User: The target is FliS, a flagellar protein from Actinomycetes.

Target sequence: MSADPRARYLHQRVMTATPGQRVVMLYDRLALDLTRADDALADTVSDVYSAGQHVDHAMQIVAELAGSLRHERGGPADNLASIYYYLLGELTAVRGGATARLAGARDIVGTLRDAWSTAVTSTMAPAAAGAWVG

Starting minibinder: MIPSPDEITKILKSPNKSKEKIKEILAEEYIIILKTPDPNELLELARVLEILADDVDDEEERKELYEFARELREEYRRR

This is the structural model for those sequences.
Amino acid sequence: MSADPRARYLHQRVMTATPGQRVVMLYDRLALDLTRADDALADTVSDVYSAGQHVDHAMQIVAELAGSLRHERGGPADNLASIYYYLLGELTAVRGGATARLAGARDIVGTLRDAWSTAVTSTMAPAAAGAWVG
Amino acid sequence: MIPSPDEITKILKSPNKSKEKIKEILAEEYIIILKTPDPNELLELARVLEILADDVDDEEERKELYEFARELREEYRRR
């Protein structure tokens, strides 16, 4: 057991988080990665190496989000999986030099993050009417 | 009706209109995700710790978070 308060705090935060809260944590880091990539590319002398590292980390997070979905073909998470695969394609294109696509990817990530944050802070999701059944 | 994957891709390519539709989709999908137990949760927790550790500037704290993740992976293997 670590004596370091910050590492122990983050460990406990992850271990006590609900699945929804963990997704928000990943979205926060994903959004930060893409902001850092955009900042690196916006410098007068564009730092493509640094931007590439940030995009690679972002792609790892999107892949983890997609891989953590428990989905069967035609199952209830197909739409979310499609969004994640679309994002991976856009970030792959950015990594390959299509840097103009980064802004659209950032906008999508922000929208996903806001939607998850809102859903997590709510005790009753908008799709659920009244008490939970089942 | 939940939109098809092709319809979602078209919405995502229309940035000014995508936000509200994506939020509707996520509200429906959120419930499904929460109701679906994950038998590999220890592996998921380890992955989340590893990803969050990359955001920690202090090298020794970062290494400690990776050690927590390694312990979770070892526990998974013992089950």

Where does the binder sit?

Expert: On a mostly helical surface. The binder's first two helices lie against the target's Asn79, Leu80, Ile83, Tyr86 and Trp116, and its last two against the target's His11, Val14, Met15 and Arg22. All structures and effects on binding here are model predictions, with no assay behind them.

User: In the first trial, which way do L12F and Y30N push predicted binding?

Expert: Downward, so the starting design remains the current lead. In the binder's first helix, Phe12 keeps leucine's contacts with the target's Ile83, Tyr86 and Ile108. In the second, Asn30 gives up tyrosine's hold on the target's Trp116, Ala119 and Val120. A small polar side chain probably covers that greasy patch poorly.

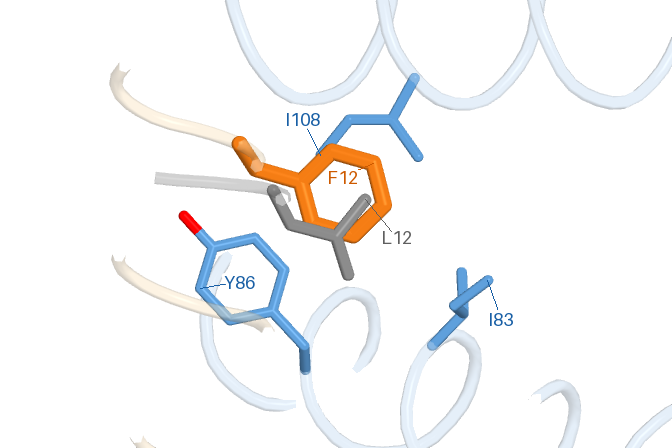
L12F beside the target's Ile83, Tyr86 and Ile108, with the old side chain gray, the new one orange and target residues blue. Throughout, dashed lines are the polar contacts of just the one model drawn; the description keeps to bonds found in a majority of the models.

User: Say what E29L, K35M and E64N do to the modelled interaction.

Expert: They loosen it greatly and are dropped. The binder's Glu29 previously lay against the target's Pro76, Ala77, Asn79 and Leu80, Lys35 against its Trp132, and Glu64 hydrogen-bonded to its Ser2. The mutant cannot be placed reliably, so its contacts cannot show which mutation is responsible.

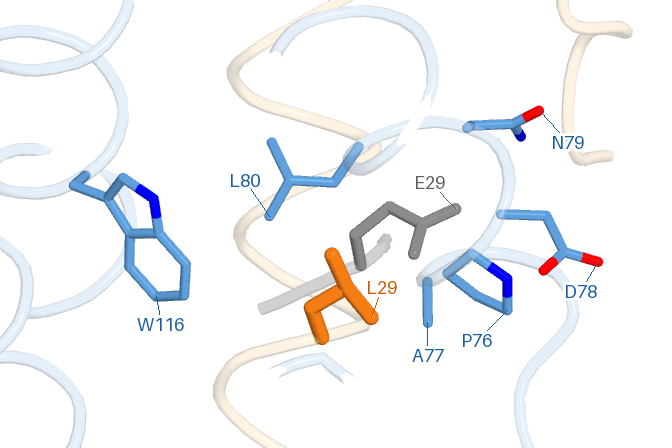
E29L with the target's Pro76, Ala77, Asn79, Leu80 and Trp116.

User: Briefly: L45V, E61S and L72M, and predicted binding?

Expert: No real effect, so the current lead stands. The binder's shorter Val45 still reaches the target's Arg22 but loses Val14 and Met15. Ser61 removes a negative charge near the target's Asp4 and hydrogen-bonds to its Ser2, while Met72 touches its Met15 as leucine did. Gains and losses may cancel.

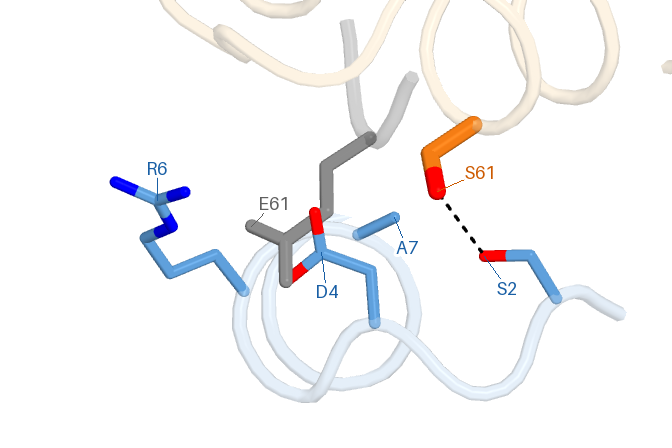
E61S with the target's Ser2, Asp4, Arg6 and Ala7.

User: How would you describe the expected impact of P5K, L49I and D54E?

Expert: Negligible, most likely, and none is kept. The binder's Pro5 only grazed the target's Ser82, and lysine finds no lasting partner. In the third helix, Ile49 retains the target's Val14 but loses His11, and Glu54 preserves aspartate's hydrogen bond to the target's His57.

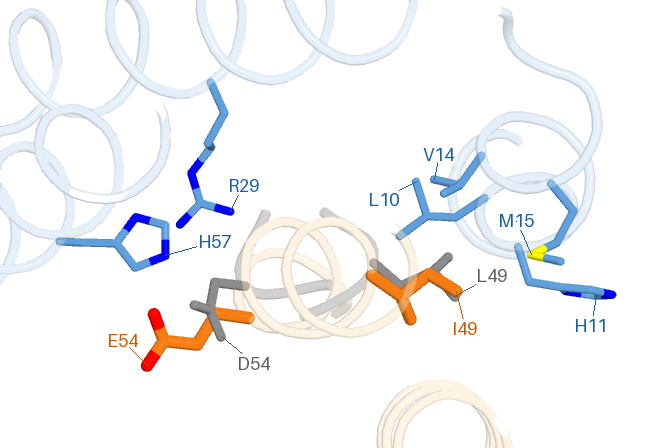
L49I and D54E with the target's His11, Val14, His57 and neighbours.

User: In which direction do D38E and E61D move predicted binding?

Expert: Nowhere; it stays put, as does the current lead. In a binder loop, the longer Glu38 turns a simple contact with the target's Arg70 into a salt bridge, perhaps worth little because water competes for surface charges. The binder's Asp61, like glutamate, leaves a negative charge near the target's Asp4.

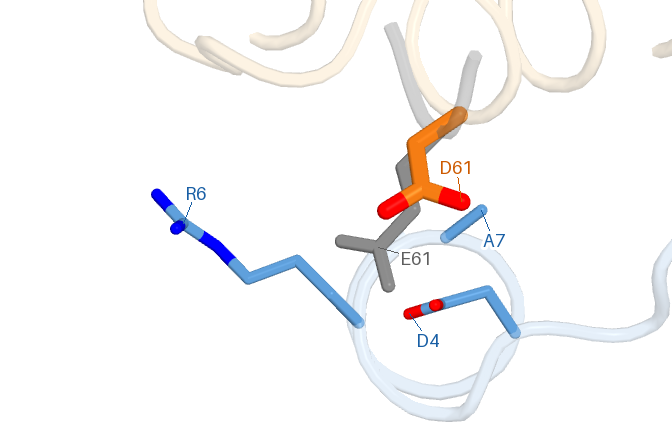
E61D with the target's Asp4, Arg6 and Ala7.

User: What do P5T and I32E do to the modelled interaction?

Expert: Nothing notable; it holds, and neither is carried forward. The binder's Thr5 brushes the target's Ser82, as proline did. Glu32 trades isoleucine's contact with the target's Pro76 for a spot near its similarly charged Glu72. That looks unfavorable, and the contacts don't explain why it is tolerated.

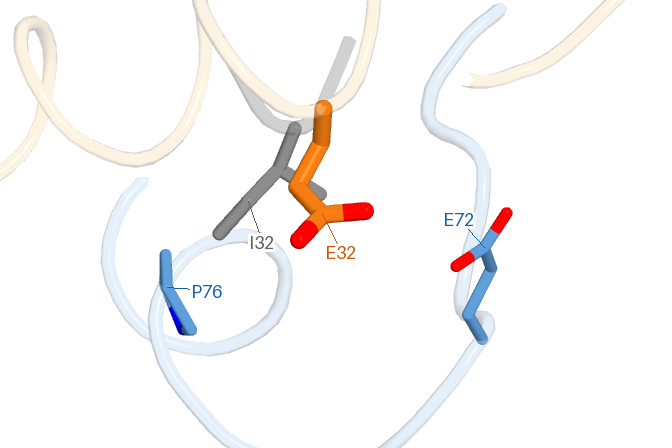
I32E with the target's Glu72 and Pro76.

User: Briefly: L12F with F68Y, and predicted binding?

Expert: The pair improves it and becomes the current lead. The binder's Phe12 keeps the target's Ile83 and Ile108 and exchanges Tyr86 for Thr111 and Leu112, while the binder's Thr9 now hydrogen-bonds to that Tyr86. Tyr68 touches the target's His11, as phenylalanine did. The larger ring at position 12 may fill its hydrophobic patch better, though neither mutation is isolated. The result also points to Y30N as the problem in the first trial.

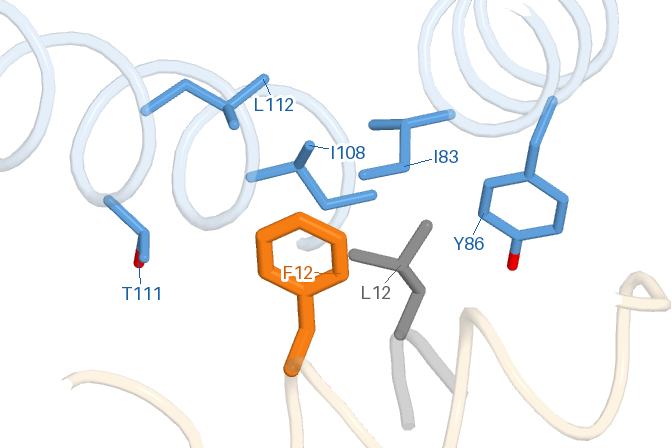
L12F with the target's Ile83, Tyr86, Ile108, Thr111 and Leu112.

User: How would you describe the expected impact of E29I, L45F and E60M?

Expert: Strongly negative, most likely; they are discarded. In the current lead, the binder's Glu29 lies among the target's Leu69, Ala77, Leu80 and Trp116 and hydrogen-bonds to the backbone of its Arg70. Leu45 meets the target's Val14, Met15 and Arg22, and Glu60 has no stable partner. Again the mutant has no dependable placement. Both large drops replace Glu29 with a hydrophobic residue, which suggests its polar tip matters, although a bulky Phe45 could also contribute.

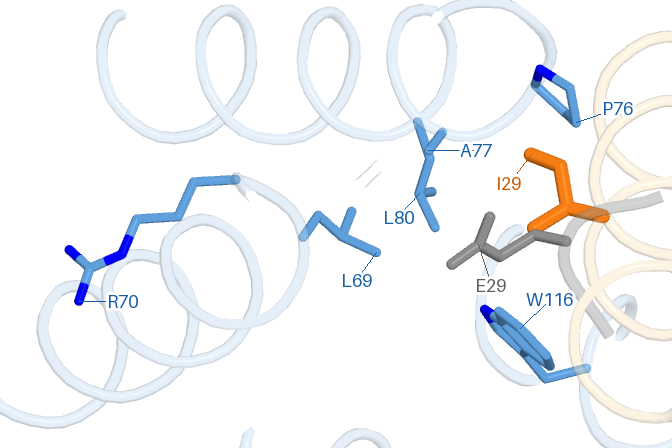
E29I with the target's Leu69, Arg70, Ala77, Leu80 and Trp116.

User: Which way do L26K and E64A push predicted binding?

Expert: Downward, and the current lead stays. The binder's Leu26 nestled against the target's Leu80, Leu112, Ala115 and Trp116; lysine holds none of them, and the binder shifts. Ala64 only skims the target's Ala7, which glutamate contacted. The cost of putting a charge into a hydrophobic patch is the likelier cause.

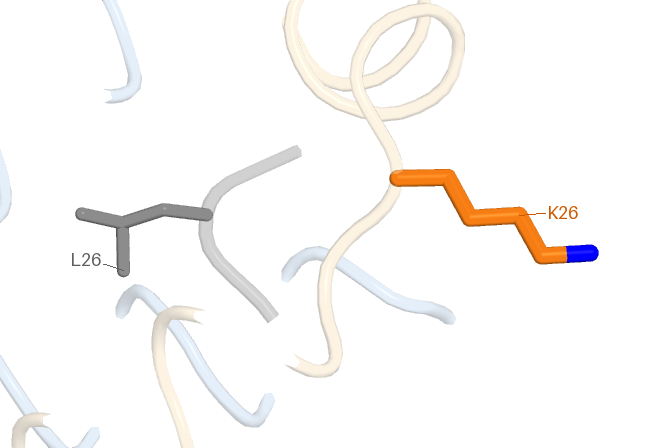
L26K, with the old binder overlaid on the new pose and no target residue near enough to draw.

User: Say what I8M and L65F do to the modelled interaction.

Expert: They loosen it and are not kept. The binder's Met8 touches the target's Ile83 instead of Ser82 and Tyr86. In the fourth helix, Phe65 keeps the target's Leu10 but swaps Ala7 for His11. The binder's Asp54 also loses its hydrogen bond to the target's His57. Both replacements are hydrophobic, so shape may be the issue.

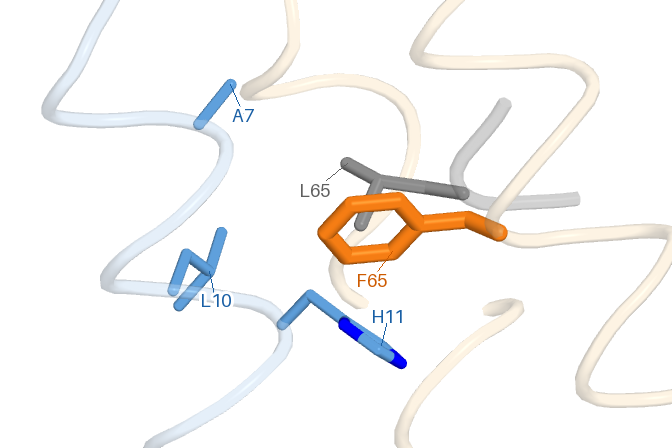
L65F with the target's Ala7, Leu10 and His11.

User: Briefly: L45K and Y68R, and predicted binding?

Expert: No appreciable effect, leaving the current lead unchanged. The binder's Lys45 keeps leucine's contacts with the target's Val14, Met15 and Arg22. It adds a hydrogen bond to that Met15's backbone, possibly offset by repulsion from the arginine. The binder's Arg68 still meets the target's His11, so a ring seems optional there.

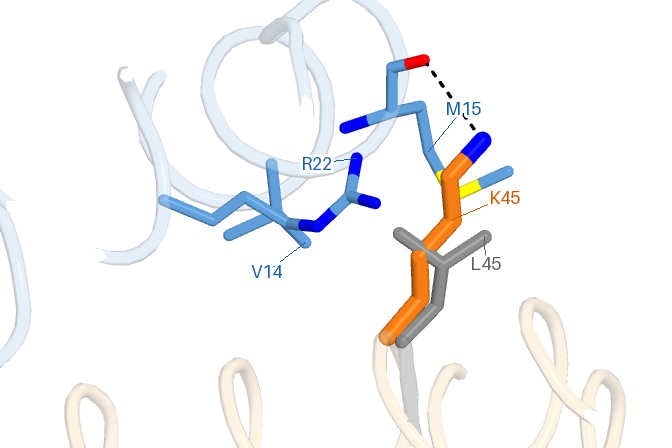
L45K with the target's Val14, Met15 and Arg22.

User: How would you describe the expected impact of T36V and D55E?

Expert: Negligible, most likely, so neither is adopted. In a binder loop, Val36 loses threonine's hydrogen bonds with the target's Arg70 and Glu72. The binder's Glu55 keeps aspartate's salt bridge to the target's Arg29 but not to Arg36. These polar links may be dispensable, or new contacts from the second helix may compensate.

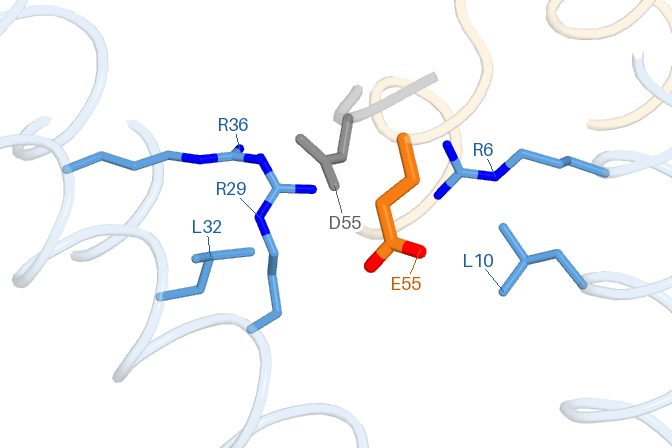
D55E with the target's Arg29, Arg36 and neighbours.

User: In which direction do P3G and F12A move predicted binding?

Expert: Neither; it stays about level, and the current lead stands. Near the binder's N-terminus, Gly3 loses proline's contact with the target's Asn79. Ala12 loses the ring's contacts with the target's Ile83, Ile108, Thr111 and Leu112. The contacts don't explain why this costs so little, and it cautions against crediting Phe12 alone for the earlier gain.

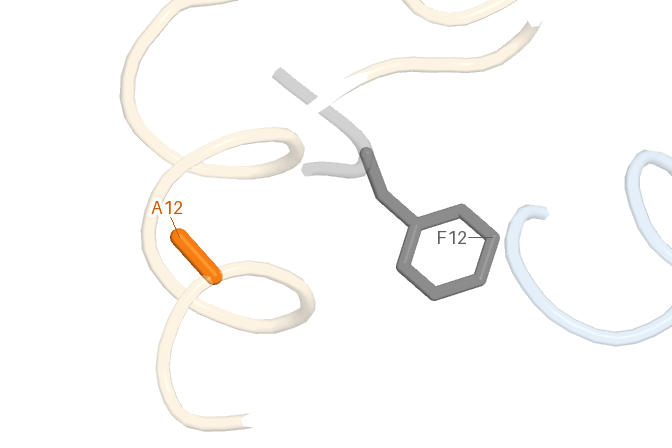
F12A, with the old binder overlaid on the new pose and no target residue near enough to draw.

User: What do P3L and Y30L do to the modelled interaction?

Expert: They tighten it, and this design becomes the current lead. The binder's Leu3 still touches the target's Asn79 and adds a hydrogen bond to it through a backbone amide, which proline cannot donate. Leu30 keeps the target's Trp116 and Ala119, exchanging Gly20, Val120 and Thr123 for Leu80 and Ala115. Unlike asparagine, leucine is hydrophobic, which plausibly suits this patch. The binder's Lys23 also gains a salt bridge to the target's Asp114, so the credit cannot be assigned.

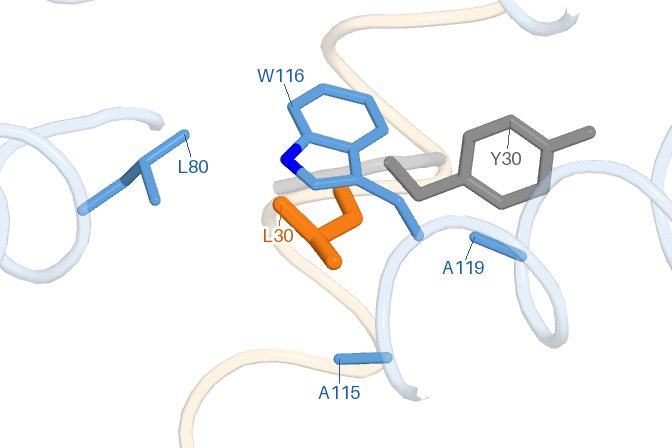
Y30L with the target's Leu80, Ala115, Trp116 and Ala119, the old binder overlaid on the new pose.

User: Briefly: F12M, L34I and I51G, and predicted binding?

Expert: They impair it severely and are dropped. The binder's Met12 keeps the ring's current partners, the target's Ile83, Tyr86 and Ile108. Ile34 retains the target's Trp116 but loses Ala119, Val120 and Thr123. Gly51 loses isoleucine's contacts with the target's Leu26 and Ile61 and a backbone hydrogen bond to its Arg29. Glycine can also destabilize a helix. The lost hydrophobic contacts at positions 34 and 51 are the likelier causes.

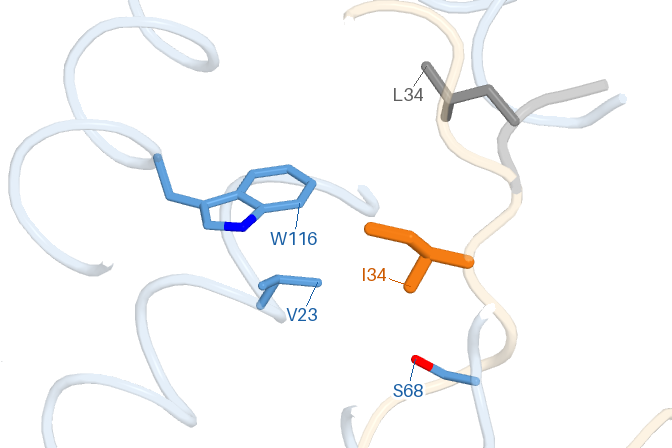
L34I with the target's Val23, Ser68 and Trp116, the old binder overlaid on the new pose.

User: How would you describe the expected impact of I2G, L26V and L45K?

Expert: Positive, most likely, and all are carried into the current lead. The binder's Gly2, like isoleucine, only brushes the target. Val26 meets the target's Ala115 and Trp116, whereas leucine had come to lie against its Asn79, Leu80 and Ile83. The binder's Lys45 again keeps leucine's contacts and hydrogen-bonds to the backbone of the target's Met15. L45K brought no gain alongside Y68R, so a better fit of the smaller, still hydrophobic valine is plausible but unproven.

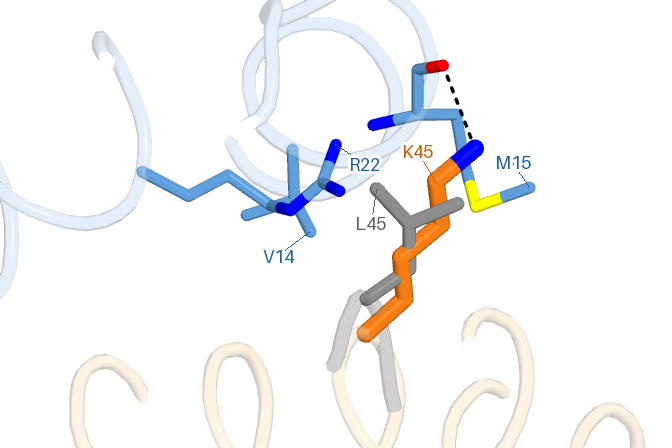
L45K beside the target's Val14, Met15 and Arg22.

User: Which design is best overall?

Expert: That last one, carrying I2G, P3L, L12F, L26V, Y30L, L45K and F68Y. It is predicted to bind far better than the start, and its interface is modelled with confidence.

Final sequence: MGLSPDEITKIFKSPNKSKEKIKEIVAEELIIILKTPDPNELLEKARVLEILADDVDDEEERKELYEYARELREEYRRR

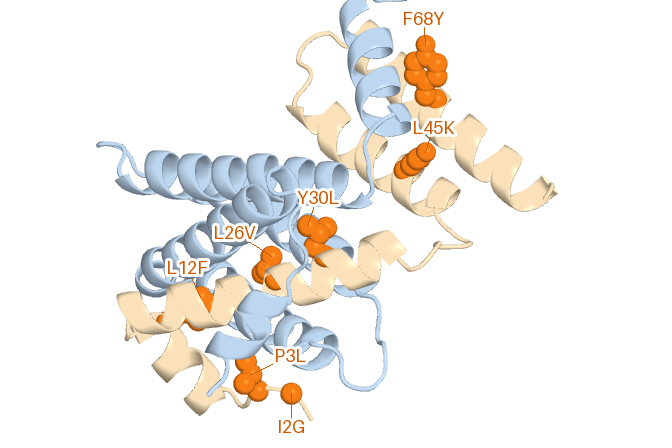
The final complex, with the target pale blue, the binder pale orange and side chains that differ from the start as orange spheres.

User: So what does this target want from a binder?

Expert: The predictions favor hydrophobic side chains at binder positions 26 and 30, such as valine and leucine, against the target's patch around Trp116. They favor keeping the binder's Glu29, which reaches the backbone of the target's Arg70, and Ile51, which meets the target's Leu26 and Ile61. The binder's Ile8, Leu34 and Leu65 also seem worth preserving.

Leucine at binder position 3 and phenylalanine at 12 suit the surface around the target's Ile83, though smaller residues are tolerated. Lysine fits binder position 45, probably because its long chain supplies nonpolar contact while its tip hydrogen-bonds. Changes to charges at binder positions 38, 55 and 61 appear to matter little.

The predictions argue against lysine at binder position 26, asparagine at 30, leucine or isoleucine at 29, and glycine at 51. Each appears only alongside other mutations, so these warnings remain inferences.